# Designing an Antibody Against a Mixed Helix-and-Strand Surface

This surface poses a mixed chemical problem. Aromatic rings call for nonpolar or aromatic partners, acidic side chains call for positive charge or hydrogen bonding, and the strands and loops also present backbone groups. A binder has to answer all three at once, with neighboring loops that must not disturb one another.

The target is the Mor transcription activator domain-containing protein from Idiomarina, and the binder is an antibody Fv made of a heavy and a light chain. Every structure and every outcome below is a computer prediction, not a laboratory measurement.

Target sequence: MAIVTNSVWERELIAIVGEAGLLKLEDAWGGTYIHIHVTPQPELVEVIGQGAAQALTDEYGSFDIYIPTKLKRMKRNIAIRRDGKNTGVTLEALAAKYRLSTRRIKDILRETYDYNT

Starting design: VH: QVQLVQSGAEVKKPGSSVKVSCKASGGNFRRAVFSWVRQAPGQGLEWMGGILPLLGTANYAQKFQGRVTITADESTSTAYMELSSLRSEDTAVYYCARDSRPYTADDSYVIHGLGIWGQGTTVTVSS VL: QSALTQPASVSASPGQSITISCTGTSSDVIEYSPVSWYQQHPGKAPKLLIFDASYRASGVSHRFSGSKSGNTASLTISGLQAEDEADYYCSSSLGPFTEVFGTGTKVTVL

Backbone model:
């Protein structure tokens, strides 16, 4: 299921590197600024692949850009809600799997979908 | 490599004008914010104004309002600063500098750090 | 007055750490605004060290670190080296296309 984001910056990044590319950027550098060189660098190509790295470089070469964390958190919460519907799954098992407190797991399971933070 | 190359040194008389150019190579010129910063001999850095070529919008420090004009030419990737009614205290090195962060539609325009600097242009105003 | 005030000079021996402060004349010049730090050697253009209070620019040594608390930003240079002898400026952006520089700090390596 595709994730709908209200962030203009997240939508722009998805258009350049794809949803999978953005998740890989978030896993590698989420919550930080990274420098995009004027040519695709090996580290960037390794993380998001040659095509996505070239596209990001074409648009933002020579700049520092912010890598968000919101899409990763949204996908994690959807996965928690999906797992929580399985028979026999405990709050403690979910807390261990997702490295969250049982209180936070319970809150996520009760929330209606909310894209905004 | 991304570089900013400025026009050469100028000697000017009081009351005249000077126009300094700043040619950018590399990067996305339209998304970059360009600032003009001067430094009088033995003094600190003084921000004069900046421009975003994408919007054509320039802002100026209050001290220079009415005397400075900052423009950008996308076809040549060149920013310009013109200072009029020159005085001896306008003798300084004039730098152009580019923000490290690109303009994006999600952000209010804010200068986040001038990561690329030109070599500077010395302007001497003497009678 | 919205000037950013820095100490005029700081000195220390090689290997020591120094901290340069940058204090705004009102709470809205540092606390709620992005802060940058620049190094300038004599006769050369400034070089960006830190942006957005604590992010190092590409290629800047990890010996340089930045922080912000209330209306004061700080630049720390650890493991002081001879080449760190330079002038240092903070800057803050108060709105669209608006920036102010601090008064500058001369660092001397003894």
């Amino acid at each position: 299921m595709a994730i709908v984001t209200n962030s203009v910056w997240e939508r722009e990044l998805i258009a350049i590197v794809g949803e999978a590319g953005l998740l890989k950027l978030e896993d590698a550098w989420g919550g930080t600024y990274i420098h995009i060189h004027v040519t695709p660098q090996p580290e960037l190509v390794e993380v998001i692949g040659q095509g996505a790295a070239q596209a990001l470089t074409d648009e933002y070469g020579s700049f520092d850009i912010y890598i968000p964390t919101k899409l990763k958190r949204m996908k994690r919460n959807i996965a928690i809600r999906r797992d929580g519907k399985n028979t026999g799954v405990t709050l403690e098992a979910l807390a261990a799997k997702y490295r969250l407190s049982t209180r936070r797991i319970k809150d996520i399971l009760r929330e209606t979908y909310d894209y905004n933070t | 490599q991304v570089q900013l190359v400025q026009s050469g040194a100028e000697v000017k008389k009081p009351g005249s004008s000077v126009k300094v150019s700043c040619k950018a190579s590399g990067g996305n010129f339209r998304r970059a914010v360009f600032s003009w910063v001067r430094q009088a001999p033995g003094q600190g850095l003084e921000w004069m104004g900046g421009i975003l070529p994408l919007l054509g919008t320039a802002n100026y420090a209050q001290k220079f309002q009415g005397r400075v004009t900052i423009t950008a030419d996308e076809s040549t990737s060149t920013a310009y600063m013109e200072l009029s009614s020159l005085r001896s205290e306008d003798t300084a090195v004039y730098y152009c500098a580019r923000d490290s962060r690109p303009y994006t539609a999600d952000d209010s325009y804010v200068i986040h750090g001038l990561g690329i600097w030109g070599q500077g242009t010395t302007v001497t105003v003497s009678s | 007055q919205s000037a950013l005030t820095q100490p005029a000079s700081v000195s220390a021996s090689p290997g020591q750490s120094i901290t340069i402060s940058c204090t705004g004349t009102s709470s809205d010049v540092i606390e709620y605004s992005p802060v940058s730090w620049y190094q300038q050697h004599p006769g050369k253009a400034p070089k960006l060290l830190i942006f957005d209070a604590s992010y190092r620019a590409s290629g800047v040594s990890h010996r340089f670190s930045g922080s912000k608390s209330g209306n004061t930003a700080s630049l720390t240079i650890s493991g002081l080296q001879a080449e760190d002898e330079a002038d240092y400026y903070c800057s803050s952006s108060l709105g669209p296309f608006t920036e102010v520089f601090g008064t500058g700090t001369k660092v001397t390596v003894l």

Residues are numbered sequentially along each chain, not by an antibody scheme. On the target, W9, Y33, Y60 and F63 supply aromatic surface, while E12, E59 and D64 supply negative charge. The starting design is the first parent. Each mutant is compared with the current parent and replaces it only if it is predicted to be better.

## 1. Heavy P102W/light Y55G

This mutant puts a large aromatic in CDR-H3 and removes a side chain from CDR-L2. The pair is expected to reduce affinity, so the parent stays. In the parent, heavy P102 packs against target Y60, F63 and I65, and light Y55 against target T32 and Y33. Neither new residue is placed confidently. Glycine has no side chain with which to replace tyrosine's contacts, which may contribute, but the two effects cannot be separated.

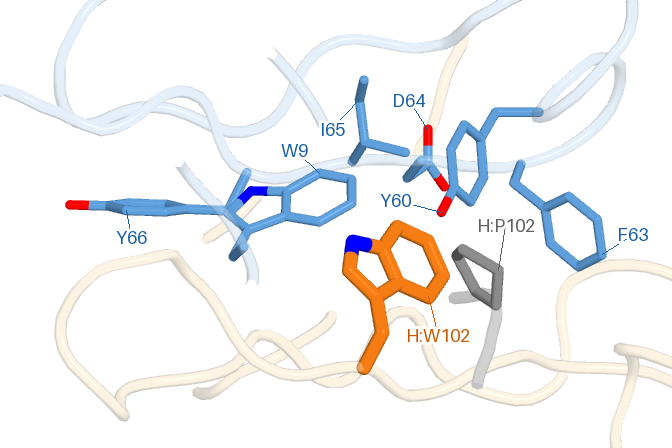
Heavy P102W laid onto the earlier design's pose, with the old side chain in gray, the new one in orange and target residues W9, Y60, F63, D64, I65 and Y66 in blue. Dashes in these pictures mark polar contacts in a single prediction; only those that persist from model to model count as bonds in the text.

## 2. Heavy N28K/heavy S100V

Here one edit falls in CDR-H1 and the other in CDR-H3. Together they are expected to enhance affinity, and this mutant becomes the parent. Heavy N28 makes only slight contact with target E59 and F63, whereas K28 packs against E59. V100 keeps the backbone-to-backbone hydrogen bond with target D64 and adds side-chain packing there. Some contacts disappear: heavy R31 loses its salt bridge with E59 and its packing on Y60, and heavy D106 its packing on W9. Lysine's positive charge plausibly suits acidic E59, though neither edit can claim the gain alone.

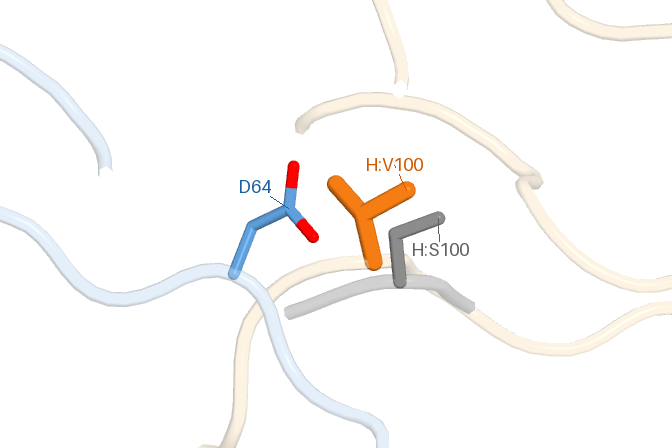
Heavy S100V beside target residue D64.

## 3. Heavy A105V

This edit enlarges a small nonpolar side chain in CDR-H3. Predicted affinity is essentially unchanged, and the parent is kept. Both A105 and V105 only graze target V8. The extra bulk apparently finds little new surface to cover, which fits the flat result.

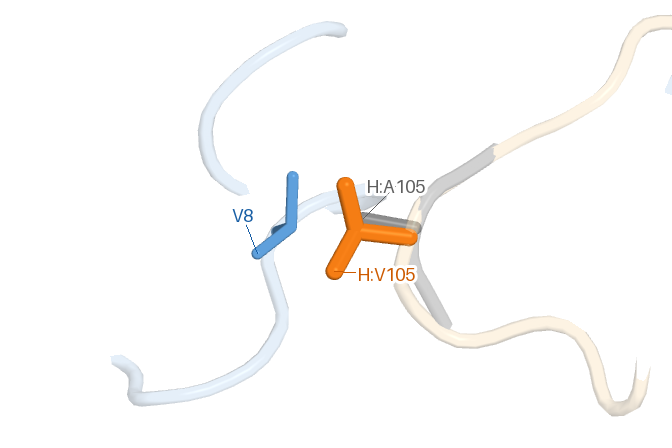
Heavy A105V beside target residue V8.

## 4. Light F51R

Light position 51 is a framework residue next to CDR-L2, and this edit swaps its aromatic ring for a charged chain. It is expected to reduce affinity greatly; the parent remains in place. F51 packs against target Y33 and D64, but the model gives no reliable position for R51. A likely reason is the loss of a nonpolar aromatic partner for Y33, which the nearby acid D64 does not appear to offset.

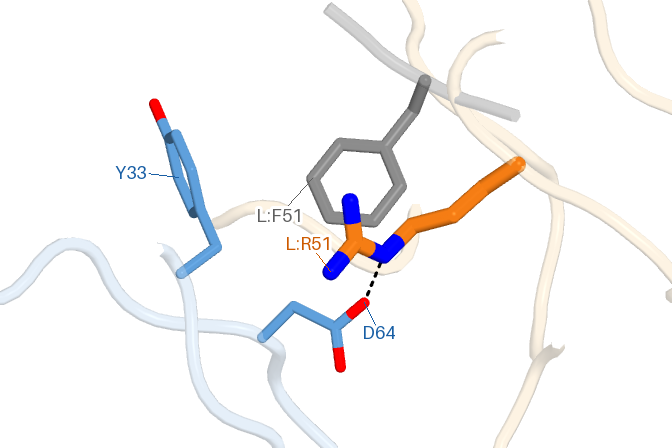
Light F51R beside target residues Y33 and D64.

## 5. Light S58A

In CDR-L2, this edit removes a hydroxyl group. The mutant is predicted to bind about as well as the parent, which carries on unchanged. Both S58 and A58 pack against target H35, and heavy D106 gains packing on target S7. The serine hydroxyl makes no recorded hydrogen bond to the target, so losing it plausibly costs little.

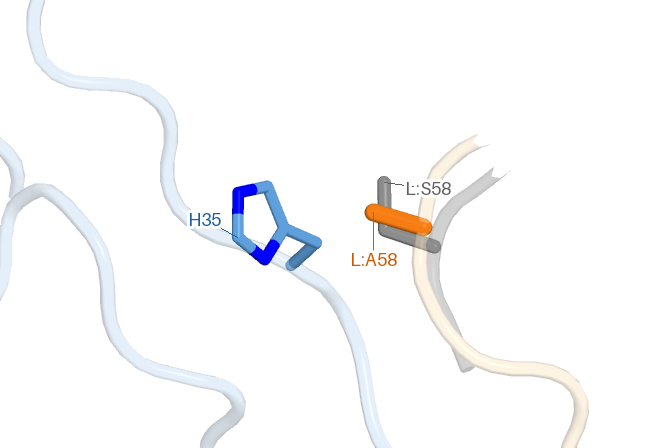
Light S58A beside target residue H35.

## 6. Light F51I

The edit returns to light position 51, this time with a nonpolar but non-aromatic side chain. It is expected to reduce affinity, and the parent is retained. The phenylalanine's packing on target Y33 and D64 has no dependable counterpart, because I51 is not confidently placed. Hydrophobicity alone may not be enough here; the missing aromatic ring is a plausible cause.

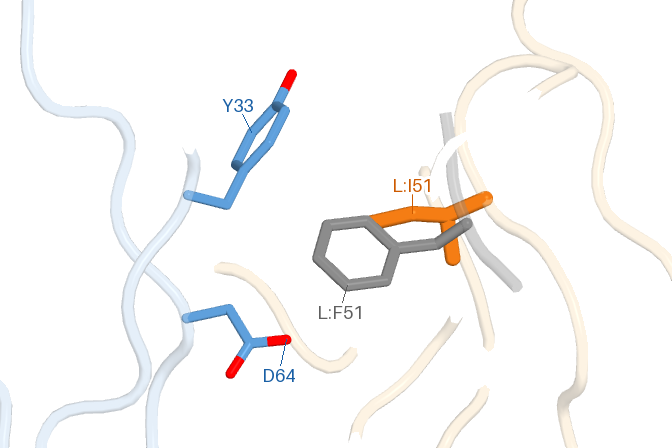
Light F51I beside target residues Y33 and D64.

## 7. Heavy R98F/light Y55I

One edit replaces a charged CDR-H3 residue with an aromatic, and the other replaces a CDR-L2 tyrosine with an aliphatic residue. A large reduction in affinity is expected, so the parent does not change. Heavy R98 hydrogen-bonds to both the side chain and the backbone of target S62 and packs on F63. Light Y55 hydrogen-bonds to the backbone of target G31 and packs on T32 and Y33. Neither replacement has a trustworthy pose, but neither side chain can form hydrogen bonds, which may explain part of the loss. The shares of the two edits remain unknown.

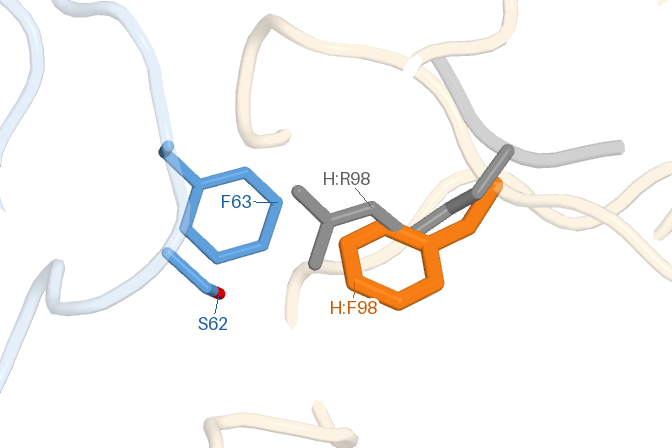
Heavy R98F beside target residues S62 and F63.

## 8. Heavy P102Y/light D52N

This mutant places tyrosine in CDR-H3 and exchanges an acid for its amide in CDR-L2. It is expected to reduce affinity strongly, leaving the parent as it was. Heavy P102 packs against target Y60, F63 and I65, while light D52 hydrogen-bonds to and packs on target Y33. The model is unsure where both new side chains go. Tyrosine is much larger than proline and may fit poorly, but the paired edit prevents a firm assignment.

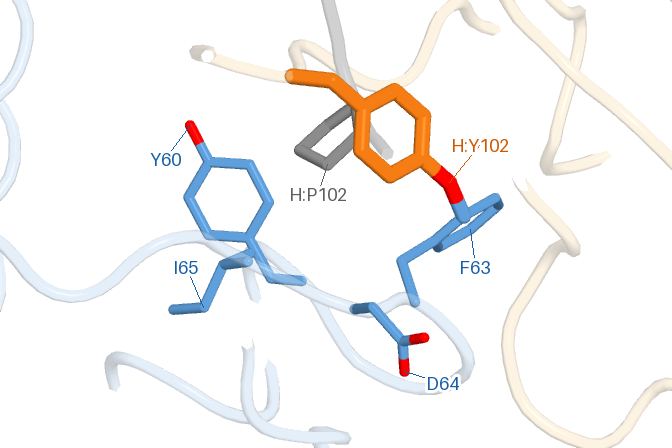
Heavy P102Y beside target residues Y60, F63, D64 and I65.

## 9. Light F51W/light S58E

Both edits lie in or beside CDR-L2: one exchanges aromatics, the other introduces an acid. No real change in affinity is expected, and the parent holds its place. W51 preserves the packing on target Y33 and D64, while E58 packs on H35 and also reaches H37. In exchange, light D52 loses its hydrogen bond to Y33, and light Y55 loses both its hydrogen bond to the G31 backbone and its packing on T32. These gains and losses may roughly balance.

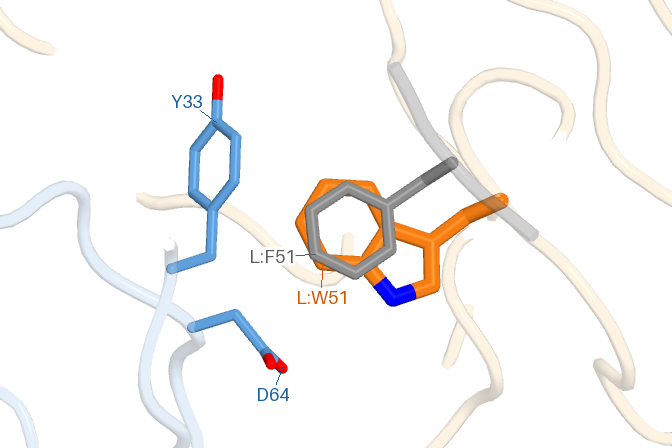
Light F51W beside target residues Y33 and D64.

## 10. Light F51M

Now the framework phenylalanine becomes a flexible, nonpolar methionine. The edit is expected to reduce affinity, and the parent continues. M51 loses the packing on target Y33 and keeps only a faint contact with D64. Light Y55 also gives up T32, and light S58 gives up H35, although heavy R31 gains packing on Y60. Loss of the aromatic partner for Y33 is again a plausible reason.

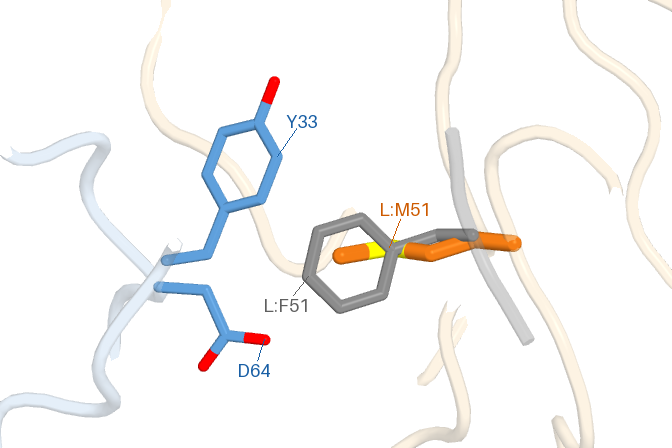
Light F51M beside target residues Y33 and D64.

## 11. Heavy R98Q/light D52N

This pair makes two charged residues neutral, one in CDR-H3 and one in CDR-L2. The mutant is expected to reduce affinity, so the parent stands. Q98 loses the arginine's hydrogen bonds to target S62 and touches S62 and F63 only lightly; N52 likewise keeps just a weak contact with Y33. Heavy R101 also loses a hydrogen bond to Y33. Heavy R31 regains its E59 salt bridge and Y60 packing, but apparently not enough to compensate. Lost polar contacts are a reasonable explanation, shared between the edits.

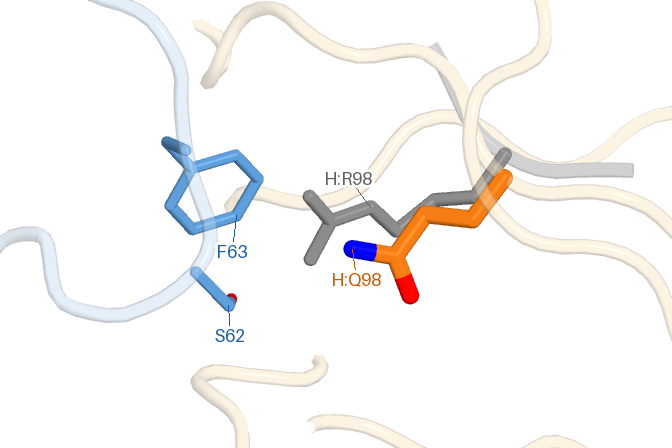
Heavy R98Q beside target residues S62 and F63.

## 12. Heavy D99Y

In CDR-H3, a small acid becomes a bulky aromatic. The edit is expected to reduce affinity greatly, and the parent is unchanged. D99 makes only marginal contact with target F63, and Y99 has no confident placement. The contacts do not explain so large a loss; the added bulk may disturb the loop, but that is only a possibility.

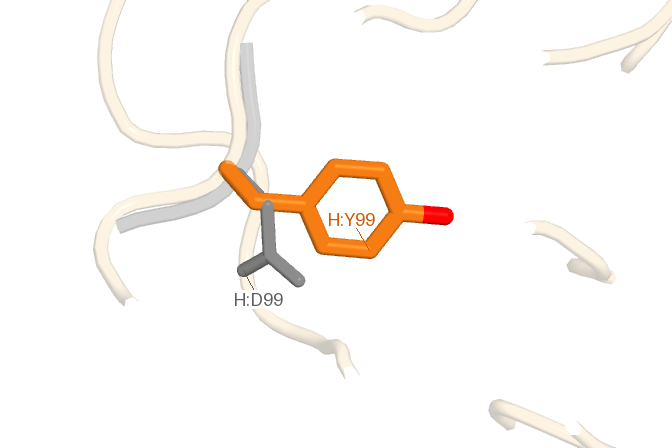
Heavy D99Y, with no target residue close enough to be drawn.

## 13. Heavy R101V

This CDR-H3 edit replaces a long charged side chain with a compact nonpolar one. It is expected to enhance affinity, and the mutant takes over as the parent. R101 both hydrogen-bonds to and packs on target Y33; V101 retains only the packing. A nonpolar side chain may suit the aromatic ring well enough to outweigh the lost hydrogen bond.

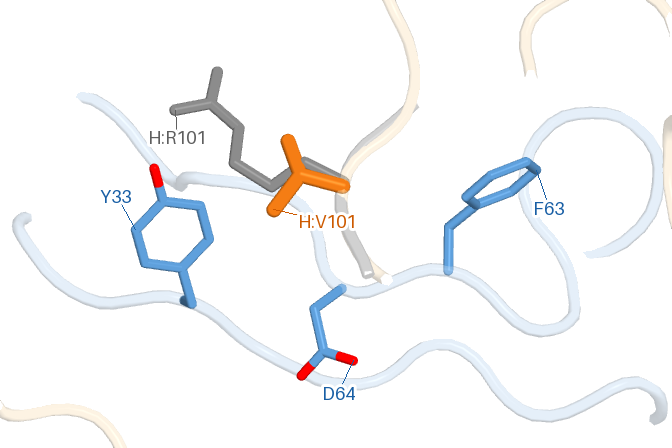
Heavy R101V beside target residues Y33, F63 and D64.

## 14. Light Y55R

Tyrosine in CDR-L2 gives way to arginine, the only edit in this mutant. It is expected to reduce affinity, so the parent is not replaced. R55 still packs on target T32 and Y33, but the hydrogen bond to the G31 backbone is gone. That loss, together with the loss of an aromatic ring, may account for the result.

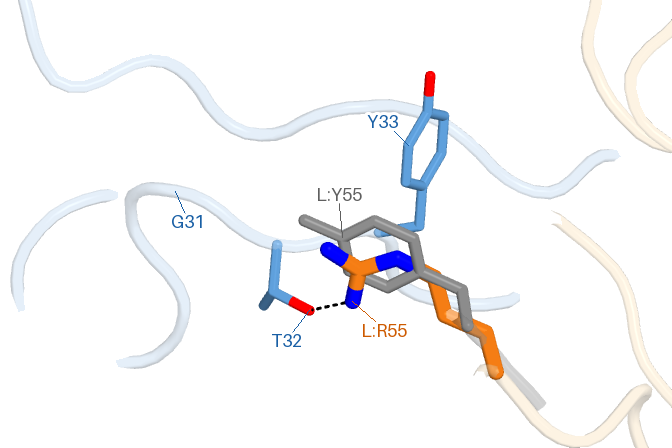
Light Y55R beside target residues G31, T32 and Y33.

## 15. Heavy R31H

This edit exchanges one basic residue for a smaller, aromatic one in CDR-H1. It is expected to enhance affinity, and the mutant becomes the parent. R31 forms a salt bridge with target E12. H31 gives that up, but hydrogen-bonds to E59 and packs on E59, Y60 and F63. Heavy K28 gains a salt bridge with E59, while heavy A32 loses its packing on F63. Histidine's mix of polarity and aromaticity plausibly suits an acid flanked by aromatic residues.

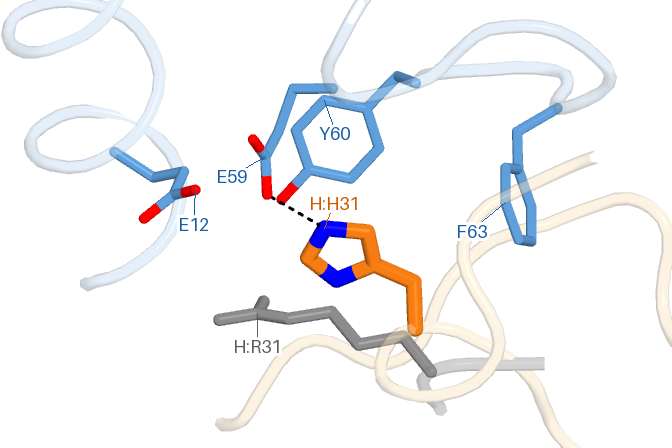
Heavy R31H beside target residues E12, E59, Y60 and F63.

## 16. Heavy T104I

A polar CDR-H3 residue becomes a larger nonpolar one. The edit is expected to reduce affinity, and the parent is kept. T104 barely meets target W9, whereas I104 packs on V8, W9, E12 and Y60. Meanwhile, heavy A105 loses its packing on V8 and heavy D106 its packing on S7. The added contacts would suggest the opposite outcome, and the small losses do not clearly explain it.

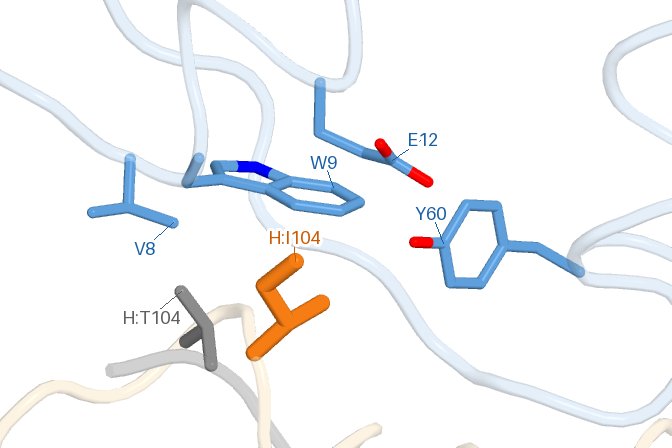
Heavy T104I beside target residues V8, W9, E12 and Y60.

## The final design

The overall best is the mutant from section 15, which carries heavy N28K/R31H/S100V/R101V. Its predicted affinity is far better than that of the starting design, and its modelled interface is confident.

Final design: VH: QVQLVQSGAEVKKPGSSVKVSCKASGGKFRHAVFSWVRQAPGQGLEWMGGILPLLGTANYAQKFQGRVTITADESTSTAYMELSSLRSEDTAVYYCARDVVPYTADDSYVIHGLGIWGQGTTVTVSS VL: QSALTQPASVSASPGQSITISCTGTSSDVIEYSPVSWYQQHPGKAPKLLIFDASYRASGVSHRFSGSKSGNTASLTISGLQAEDEADYYCSSSLGPFTEVFGTGTKVTVL

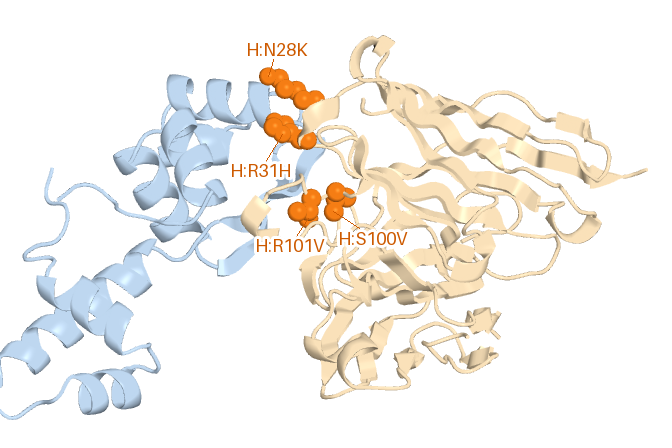
The whole final complex, with the target in pale blue, the binder in pale orange and the side chains that differ from the start as orange spheres.

## What this target wants from a binder

Around target E59, Y60 and F63, the predictions favor a CDR-H1 that combines positive charge with a polar aromatic. Histidine at heavy 31 is supported on its own; lysine at heavy 28 was tested only together with S100V.

Along the target strands, the predictions favor valine at heavy 101 against Y33. Valine at heavy 100 can pack on D64 while the backbone hydrogen bond stays, but its separate benefit is unproven. Arginine at heavy 98 appears valuable for its hydrogen bonds to S62, and proline at heavy 102 for its packing on Y60, F63 and I65. Every mutant that changed either residue also carried a light-chain edit, so both lessons remain tentative. The same caution applies to light D52.

On the light chain, position 51 calls for an aromatic: arginine, isoleucine and methionine are all predicted to be worse, while tryptophan, tested alongside S58E, holds level. Tyrosine at light 55 is best kept, since it combines ring packing with a hydrogen bond to the G31 backbone. Light 58 appears tolerant, as does heavy 105 toward valine.

What to avoid is bulk in CDR-H3 without a clear partner. Tyrosine at heavy 99 and isoleucine at heavy 104 are both predicted to hurt, and the second shows that more contacts need not mean stronger predicted binding.